Researcher: How does a nanobody grip a helical surface where charged side chains lie among aromatic and aliphatic ones? The target is a DUF1311 domain-containing protein from Gammaproteobacteria.

Target: MAASASEYDRLYGACVDKHGPINNAVVEACSGEVSDRAKAEITRQYKAIHARLSEANADDAAKFEASQQAWLKYRNAHCELAGSYIGSPMYGYCPMQLNAERALQLRELNGE

Starting nanobody: QLQLVESGGGLVQPGGSLRLSCEASGFTFSRYTMYWYRQAPGKQRELVAFITSGGTTDYADSVKGRFTISRDNAKNTVYLQMNSLRPEDTAIYYCAKDEDDIGPHPIYWGKGTPVTVSS

Here is the predicted structure of the unmutated complex.
């Protein structure tokens, strides 16, 4: 768990370090890059877990799909507020953080 | 409105190649993960490949090393280069996207483009 959380944190840190002094453009670019990798992992993990659950227990597959839909609603609403009330870099940074967390949650649920 | 239009399918011999295209309109294409699915006769739709907005790709094991997904955001187009085609690749190929930038499953689908791999 902790090592996986630091994987995405390390990717973000490495991206920022490569660009020199941090500013809003660097935050946006590096948030996008890390978010893209996290979204790919979410997609892979979700499909693997959903397929396994569909074979084993249809009620659990439905619960899992509902959990993902609820998470997406939460991510979108929360990060819109973060961008509006904390600052515009959060429009990218907030989804990156939540996508990375979700990728790791699904990794664990998939037994990795 | 939102449209996904596949093209490039056809009849090809085993070992041959095809390049499928999917032209998208009605949404900000560059922000979305794009998918290729296929459905063989008598089977369920299966994921073939996806490509994220930033270009990260993944493939079904059955096509890995033979198929390549790519995108051209300037043309709102996603491609599937299919090499070393086998009879088992015979299917209708569909372009798809989720409701959001990611999602549990695609909800927008093209009409499909048929691919037949036969001697």
């Amino acid at each position: 768990m902790a090592a996986s959380a630091s994987e995405y944190d390390r990717l973000y840190g490495a991206c920022v370090d490569k660009h020199g002094p941090i500013n809003n453009a660097v935050v946006e670019a590096c948030s996008g890059e890390v978010s893209d990798r996290a979204k790919a992992e979410i997609t892979r993990q979700y499909k693997a877990i959903h397929a396994r659950l569909s074979e084993a227990n249809a009620d659990d597959a439905a619960k899992f799909e509902a959990s993902q839909q609820a998470w997406l609603k939460y991510r979108n609403a929360h990060c819109e507020l973060a961008g509006s009330y904390i600052g515009s870099p959060m429009y990218g940074y907030c989804p990156m953080q939540l996508n990375a967390e979700r990728a790791l949650q699904l990794r664990e649920l998939n037994g990795e | 409105q939102l449209q996904l239009v596949e093209s490039g399918g056809g009849l090809v011999q085993p070992g041959g190649s095809l390049r499928l295209s999917c032209e998208a309109s009605g949404f900000t294409f560059s922000r979305y993960t794009m998918y290729w699915y296929r459905q063989a006769p008598g089977k369920q739709r299966e994921l073939v490949a996806f490509i994220t907005s930033g270009g990260t790709t993944d493939y079904a094991d059955s096509v890995k090393g033979r198929f390549t997904i790519s995108r051209d955001n300037a043309k709102n187009t996603v491609y599937l280069q299919m090499n070393s085609l086998r009879p088992e690749d015979t299917a209708i190929y569909y372009c798809a996207k989720d409701e959001d930038d990611i999602g549990p499953h695609p909800i927008y689908w093209g009409k499909g483009t048929p691919v037949t791999v036969s001697s």

Modeller: It has to pair charges while covering nonpolar surface. All structures and outcomes here are computed predictions, unconfirmed by experiment. Numbering is sequential along each chain, not an antibody scheme. Initially, the binder's CDR2 loop lies against target Asp36, Ala40, Thr43 and Arg44, while CDR3 reaches from target Lys39 to the helix bearing Trp71 and Arg75.

Researcher: CDR2's Ser53 grazes target Asp36 and Lys39. Where does p.Ser53Gly land relative to the start?

Modeller: Above it in predicted binding, becoming the running best. Gly53 only brushes Asp36, while binder Tyr35 gains packing against target Lys47 and binder Asp58 loses its packing against Arg44. Glycine may let the loop settle differently.

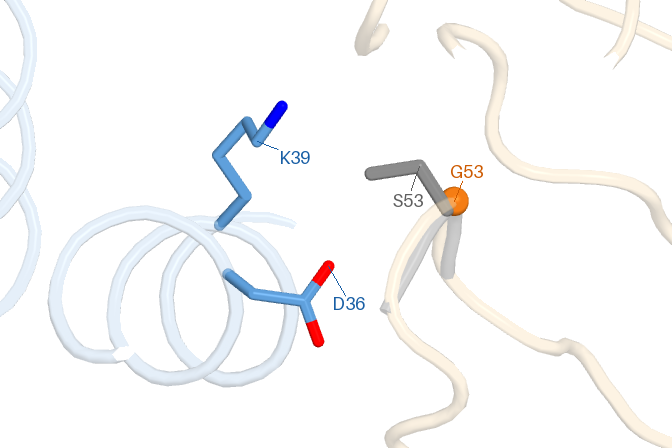
The p.Ser53Gly site, with the old side chain gray, the new residue orange, and target Asp36 and Lys39 blue. In every panel, a dashed line is a polar contact in that particular model; some don't hold up in repeat predictions, and the text doesn't count them.

Researcher: CDR1's Arg31 skims target Lys39, Gly53 brushes target Asp36, and Gly54's backbone hydrogen-bonds to it. True or false: p.Arg31Lys + p.Gly53Asp + p.Gly54Glu binds less tightly than the running best.

Modeller: True, far less tightly in the prediction, with no reliable placement. Two new acids beside Asp36 may repel it.

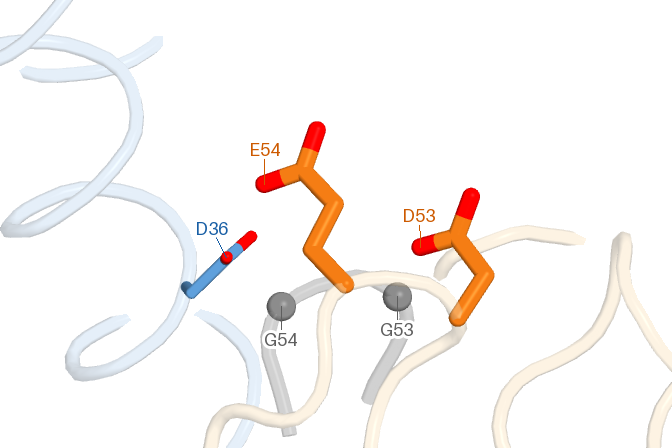
Changes p.Gly54Glu and p.Gly53Asp beside target Asp36.

Researcher: CDR3's Pro104 rests against target Tyr46, Gln68 and Gln69. Would p.Pro104Tyr hold on more firmly?

Modeller: No, less firmly, as modelled. Tyrosine keeps those partners, adds target Glu65 and Leu72, and hydrogen-bonds to Gln69 and, through its backbone, Lys47. Proline's rigidity may matter more than extra contacts.

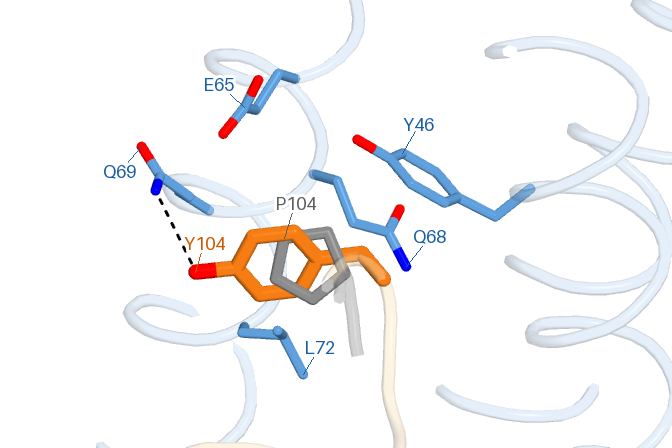
Change p.Pro104Tyr among target Tyr46, Glu65, Gln68, Gln69 and Leu72.

Researcher: Next to that proline, His105 hydrogen-bonds to target Glu65. Does p.Pro104Ile + p.His105Glu improve binding?

Modeller: No, predicted binding declines sharply. Ile104 meets target Gln68 and Leu72, with a backbone bond to Lys47, but Tyr46 packing and the Glu65 bond disappear. Either change could be responsible.

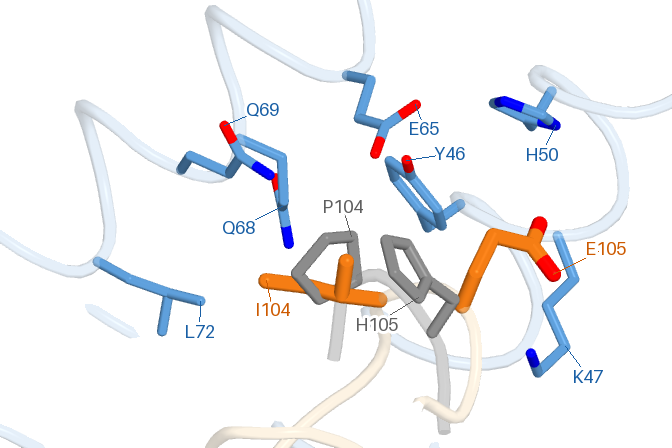
Changes p.Pro104Ile + p.His105Glu near target Tyr46, Lys47, Glu65 and Gln68.

Researcher: Where does p.Pro104Leu land, replacing the ring that touches target Tyr46, Gln68 and Gln69?

Modeller: Below the running best, by prediction. Leucine trades Tyr46 for target Leu72. As with tyrosine, the loop may miss proline's constraint.

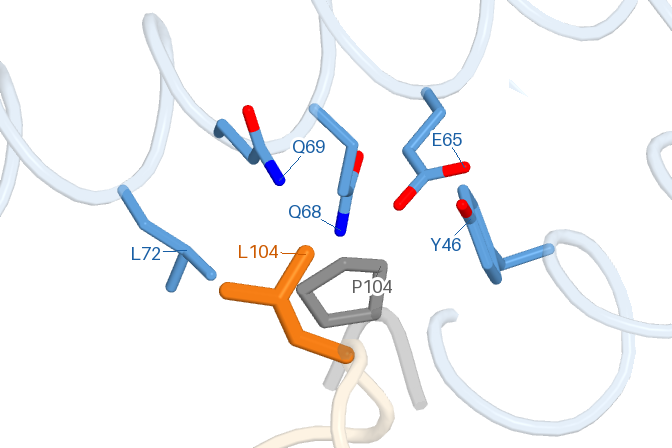
Change p.Pro104Leu with target Tyr46, Gln68, Gln69 and Leu72.

Researcher: In CDR2, Phe50 covers target Ala40 and Thr43, while Gly55 and Asp58 graze target Asp36 and Arg44 respectively. True or false: p.Phe50Met + p.Gly55Glu + p.Asp58Gln binds less tightly.

Modeller: True, the computed loss is large. Met50 keeps only Thr43 and Glu55 finds no stable partner, although Gln58 meets Arg44 and bonds to Ala40's backbone. Losing aromatic coverage may contribute.

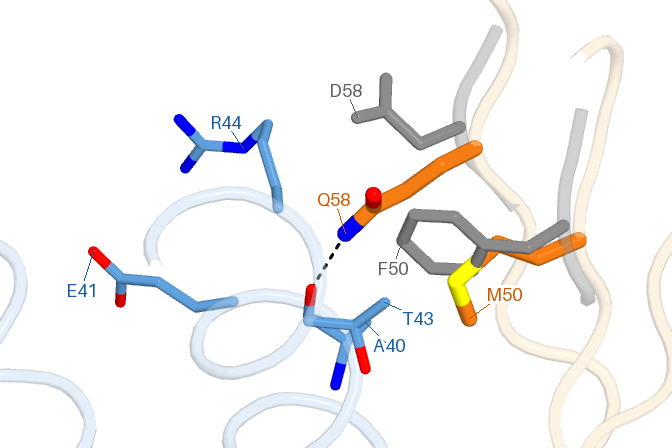
Changes p.Phe50Met and p.Asp58Gln facing target Ala40, Glu41, Thr43 and Arg44.

Researcher: CDR3's Gly103 lightly touches target Leu72. Would p.Gly103Ala grip more firmly?

Modeller: No, a weaker grip is predicted. Alanine touches Leu72 just as lightly, so the contacts don't explain it.

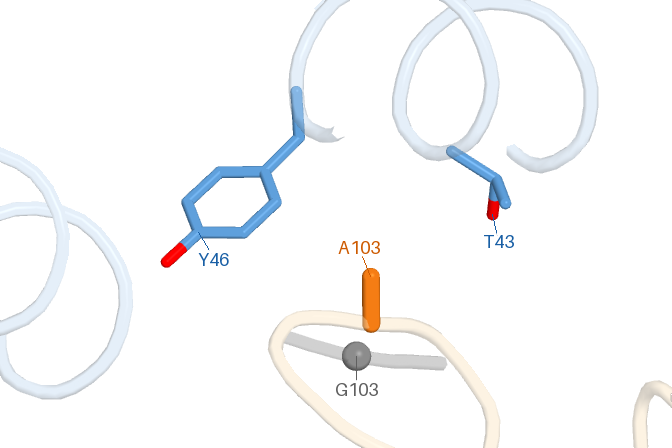
Change p.Gly103Ala with target Thr43 and Tyr46.

Researcher: CDR3's Asp101 forms salt bridges with target Lys39 and Arg75. Does p.Asp101Glu + p.Gly103Ser, also replacing that glycine by Leu72, improve binding?

Modeller: No, modelled binding falls steeply. Glu101 retains only Arg75, and Ser103 has no lasting contact. The longer acid may fit poorly between the charges, though losing glycine could also hurt.

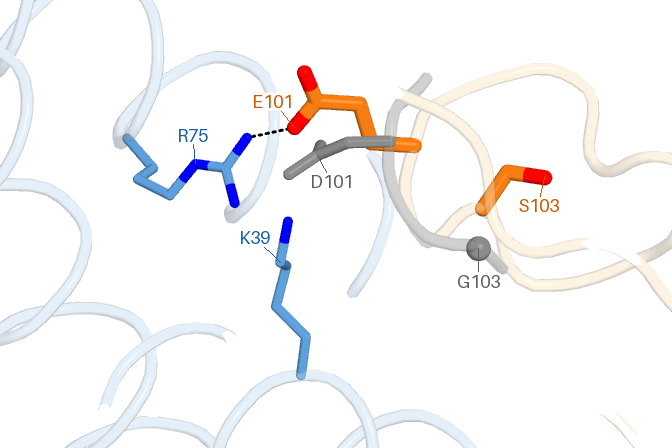
Changes p.Asp101Glu + p.Gly103Ser with target Lys39 and Arg75.

Researcher: CDR2's Thr56 hydrogen-bonds to target Asp36 and touches Ala40. In CDR3, His105 bonds to target Glu65 and Ile107 has no regular partner. Where does p.Thr56Ile + p.His105Glu + p.Ile107Thr land?

Modeller: Above the running best in predicted binding, so all three carry forward. Ile56 lies against target Asp36, Arg37 and Ala40, Thr107 stays unengaged, and Pro104 gains a backbone bond to target Lys47. Broader packing may outweigh placing Glu105 near the like-charged Glu65, but no change is isolated.

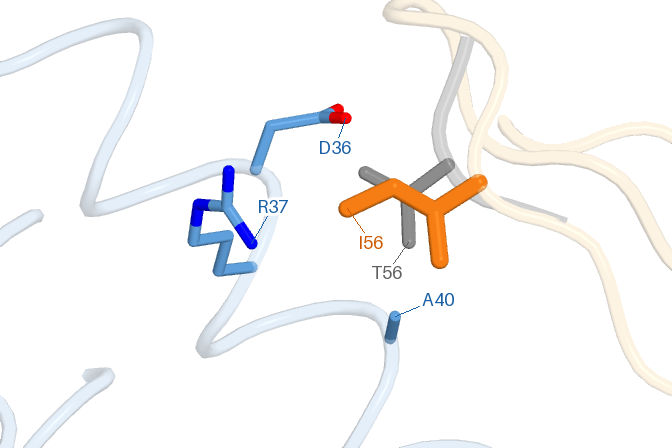
Change p.Thr56Ile against target Asp36, Arg37 and Ala40.

Researcher: Asp101 bridges target Lys39 and Arg75, Pro104 now contacts target Tyr46, Lys47, Glu65, Gln68 and Gln69, and Pro106 skims Lys47. True or false: p.Asp101Glu + p.Pro104Leu + p.Pro106Met binds less tightly.

Modeller: True, much less tightly as computed. Glu101 keeps only Lys39, Leu104 loses Glu65 and Lys47, and Met106 makes no stable contact. Removing both prolines may loosen CDR3.

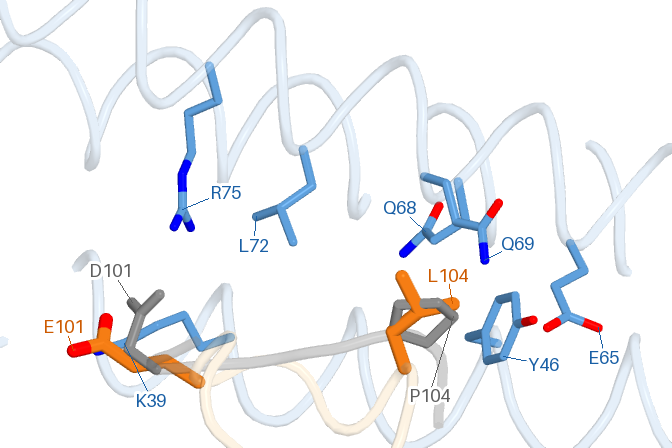
Changes p.Pro104Leu and p.Asp101Glu with target Lys39, Tyr46, Gln68 and Arg75.

Researcher: CDR2's Thr52 bonds to target Asp36 and touches Ala40, while CDR3's Ile102 nestles among target Lys39, Ile42, Trp71 and Leu72. Would p.Thr52Met + p.Ile102Met hold more firmly?

Modeller: No, far less firmly by prediction, with no dependable pose. Methionine lacks threonine's hydroxyl and isoleucine's branching, and either might matter.

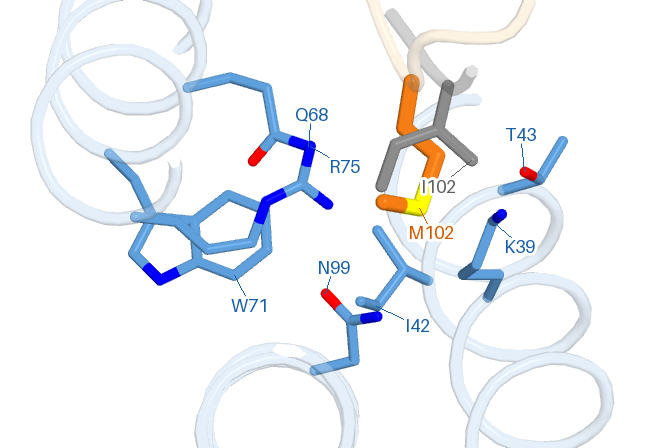
Change p.Ile102Met among target Lys39, Ile42, Trp71 and Arg75.

Researcher: Does p.Asp101Thr + p.Ile102Leu, replacing the bridging acid and that nestled isoleucine, improve binding?

Modeller: No, expected binding drops greatly. Leu102 keeps the same packing partners, but Thr101 forms neither salt bridge. The missing charge is a likely cause, though not isolated.

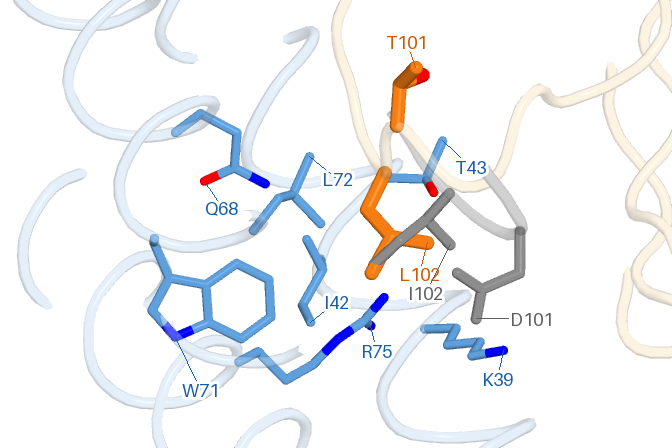
Changes p.Asp101Thr + p.Ile102Leu near target Lys39, Ile42, Trp71 and Arg75.

Researcher: Phe50 now covers target Ala40, Thr43 and Arg44, Asp101 has its bridges, and Pro106 grazes target Lys47. Where does p.Phe50Val + p.Asp101Ser + p.Pro106Leu land?

Modeller: Far below the running best in the prediction. This mutant cannot be placed reliably, perhaps because it gives up aromatic packing and charge pairing together.

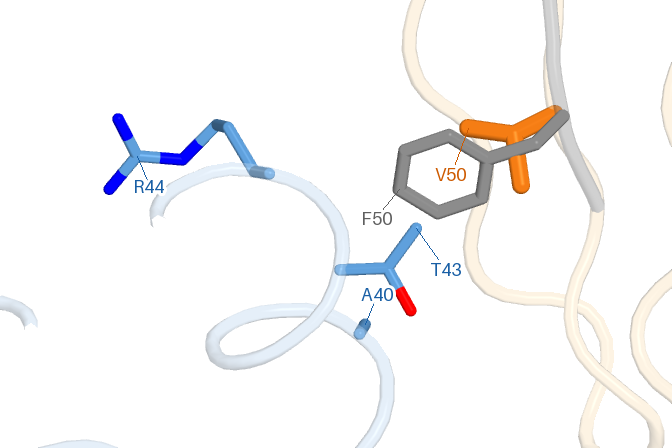
Change p.Phe50Val laid onto the earlier design's pose, with target Ala40, Thr43 and Arg44.

Researcher: Gly53 brushes target Asp36, CDR3's Glu99 has no consistent contact, and Pro104 sits by target Tyr46 and Gln68. True or false: p.Gly53Ser + p.Glu99Asp + p.Pro104Leu binds less tightly.

Modeller: True, modelled binding is far weaker. Ser53 and Asp99 add no contacts, Leu104 packs only against target Tyr46 and Leu72, and the unchanged Asp101 loses both bridges. That suggests CDR3 shifts.

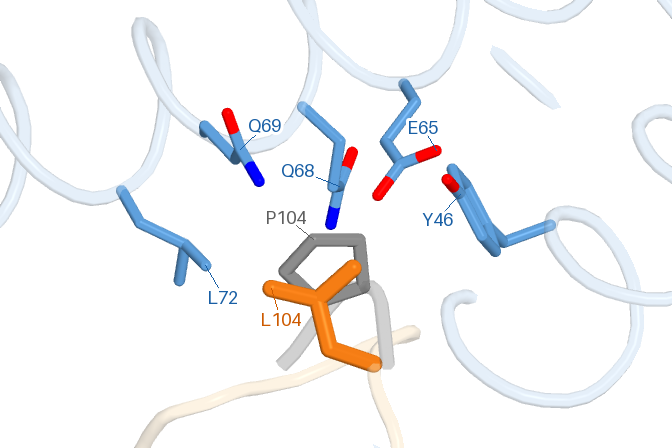
Change p.Pro104Leu beside target Tyr46, Glu65, Gln68, Gln69 and Leu72.

Researcher: In CDR1, Arg31 skims target Lys39 and Thr33 lacks a stable partner. Would p.Arg31Glu + p.Thr33Ile hold more firmly?

Modeller: Yes, more firmly as predicted, and this mutant becomes the running best. Ile33 leans on Lys39 while Glu31 only skims it, and binder Asp100 loses its bond to target Asn76. Covering lysine's hydrocarbon stem and reversing a nearby positive charge could both help.

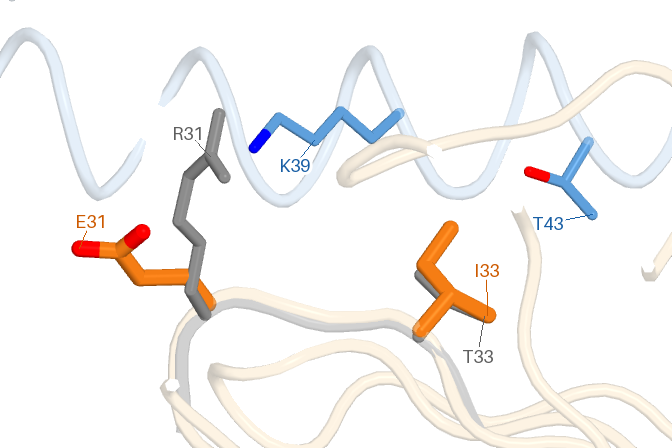
Changes p.Arg31Glu + p.Thr33Ile with target Lys39 and Thr43.

Researcher: Gly54's backbone bonds to target Asp36, and Ile102 occupies the patch around target Ile42 and Trp71. Does p.Gly54Pro + p.Ile102Arg improve binding?

Modeller: No, computed binding declines severely, and no trustworthy pose emerges. Proline cannot donate a backbone hydrogen bond, and arginine probably suits a nonpolar patch flanked by positive charges poorly.

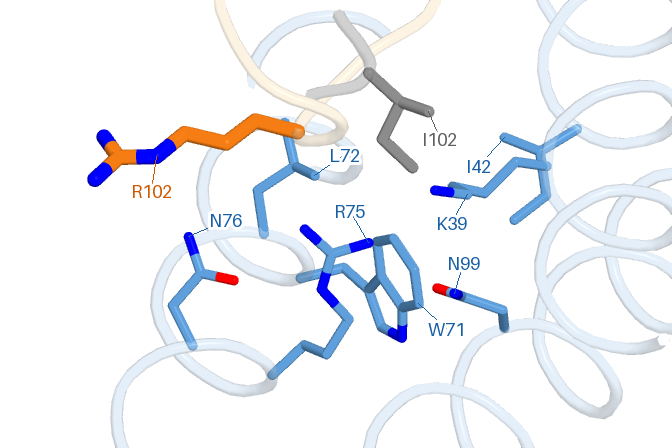
Change p.Ile102Arg among target Lys39, Ile42, Trp71, Leu72 and Arg75.

Researcher: Gly55 just reaches target Asp36. Where does p.Gly55Asn land?

Modeller: On par in predicted binding, so the running best keeps glycine. Asn55 likewise just reaches Asp36, apparently adding little.

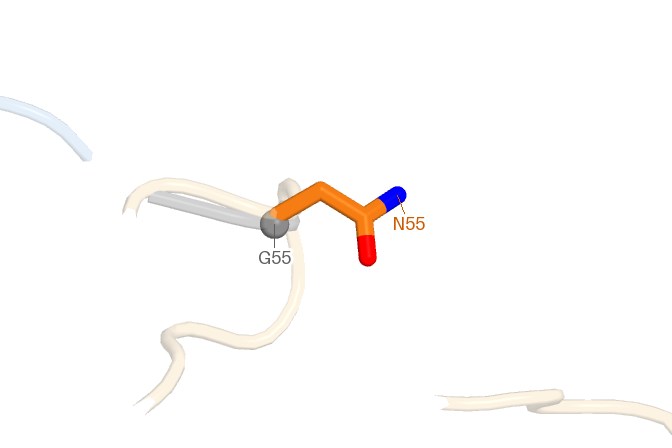
Change p.Gly55Asn, with no target residue close enough to draw.

Researcher: Phe50 lies across target Ala40, Thr43 and Arg44. True or false: p.Phe50Glu binds less tightly.

Modeller: True, as modelled. Glu50 forms a salt bridge with target Lys47, but the ring's packing goes, and Lys47 loses its hydrogen bond with binder Tyr37 and its bridge with binder Glu105. The new acid seems to compete for an already paired lysine.

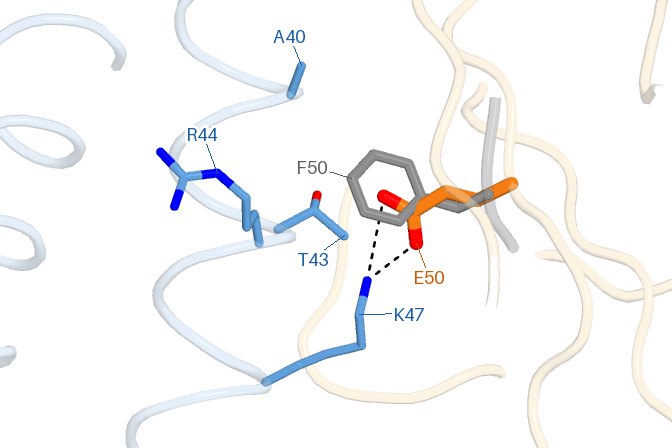
Change p.Phe50Glu facing target Ala40, Thr43, Arg44 and Lys47.

Researcher: Which design is best overall?

Modeller: The one carrying p.Arg31Glu + p.Thr33Ile + p.Ser53Gly + p.Thr56Ile + p.His105Glu + p.Ile107Thr. It is predicted to bind far better than the start, with a confidently modelled interface.

Final nanobody: QLQLVESGGGLVQPGGSLRLSCEASGFTFSEYIMYWYRQAPGKQRELVAFITGGGITDYADSVKGRFTISRDNAKNTVYLQMNSLRPEDTAIYYCAKDEDDIGPEPTYWGKGTPVTVSS

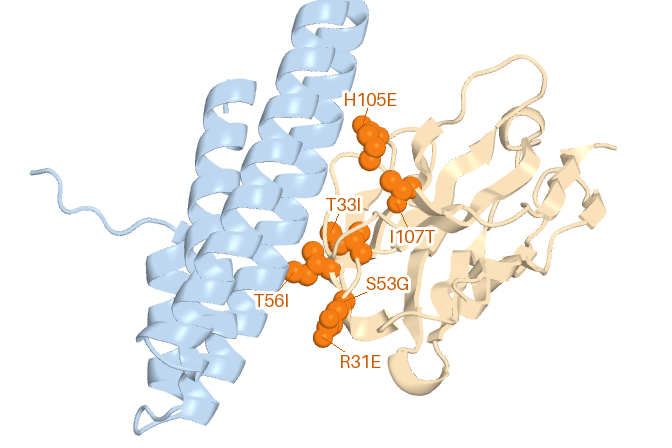
The whole final complex, with the target pale blue, the binder pale orange, and side chains differing from the start as orange spheres.

Researcher: What does this target want from a binder?

Modeller: The predictions favor a CDR3 with a short acid, Asp101, between target Lys39 and Arg75, and a branched hydrophobe, Ile102, against target Ile42, Trp71 and Leu72. Gly103 and Pro104 follow, probably setting the loop's shape. In CDR2 they favor aromatic Phe50 over target Ala40, Thr43 and Arg44, glycine at 53, and hydrogen bonds from Thr52 and Gly54 to target Asp36. Nonpolar Ile33 and Ile56 and acidic Glu31 and Glu105 are favored only as parts of combinations.

They disfavor replacing Phe50, Gly103 or Pro104, even where new contacts appear. Mutants that alter Asp101 or Ile102, or crowd acids beside target Asp36, also fare badly, though always with several changes at once.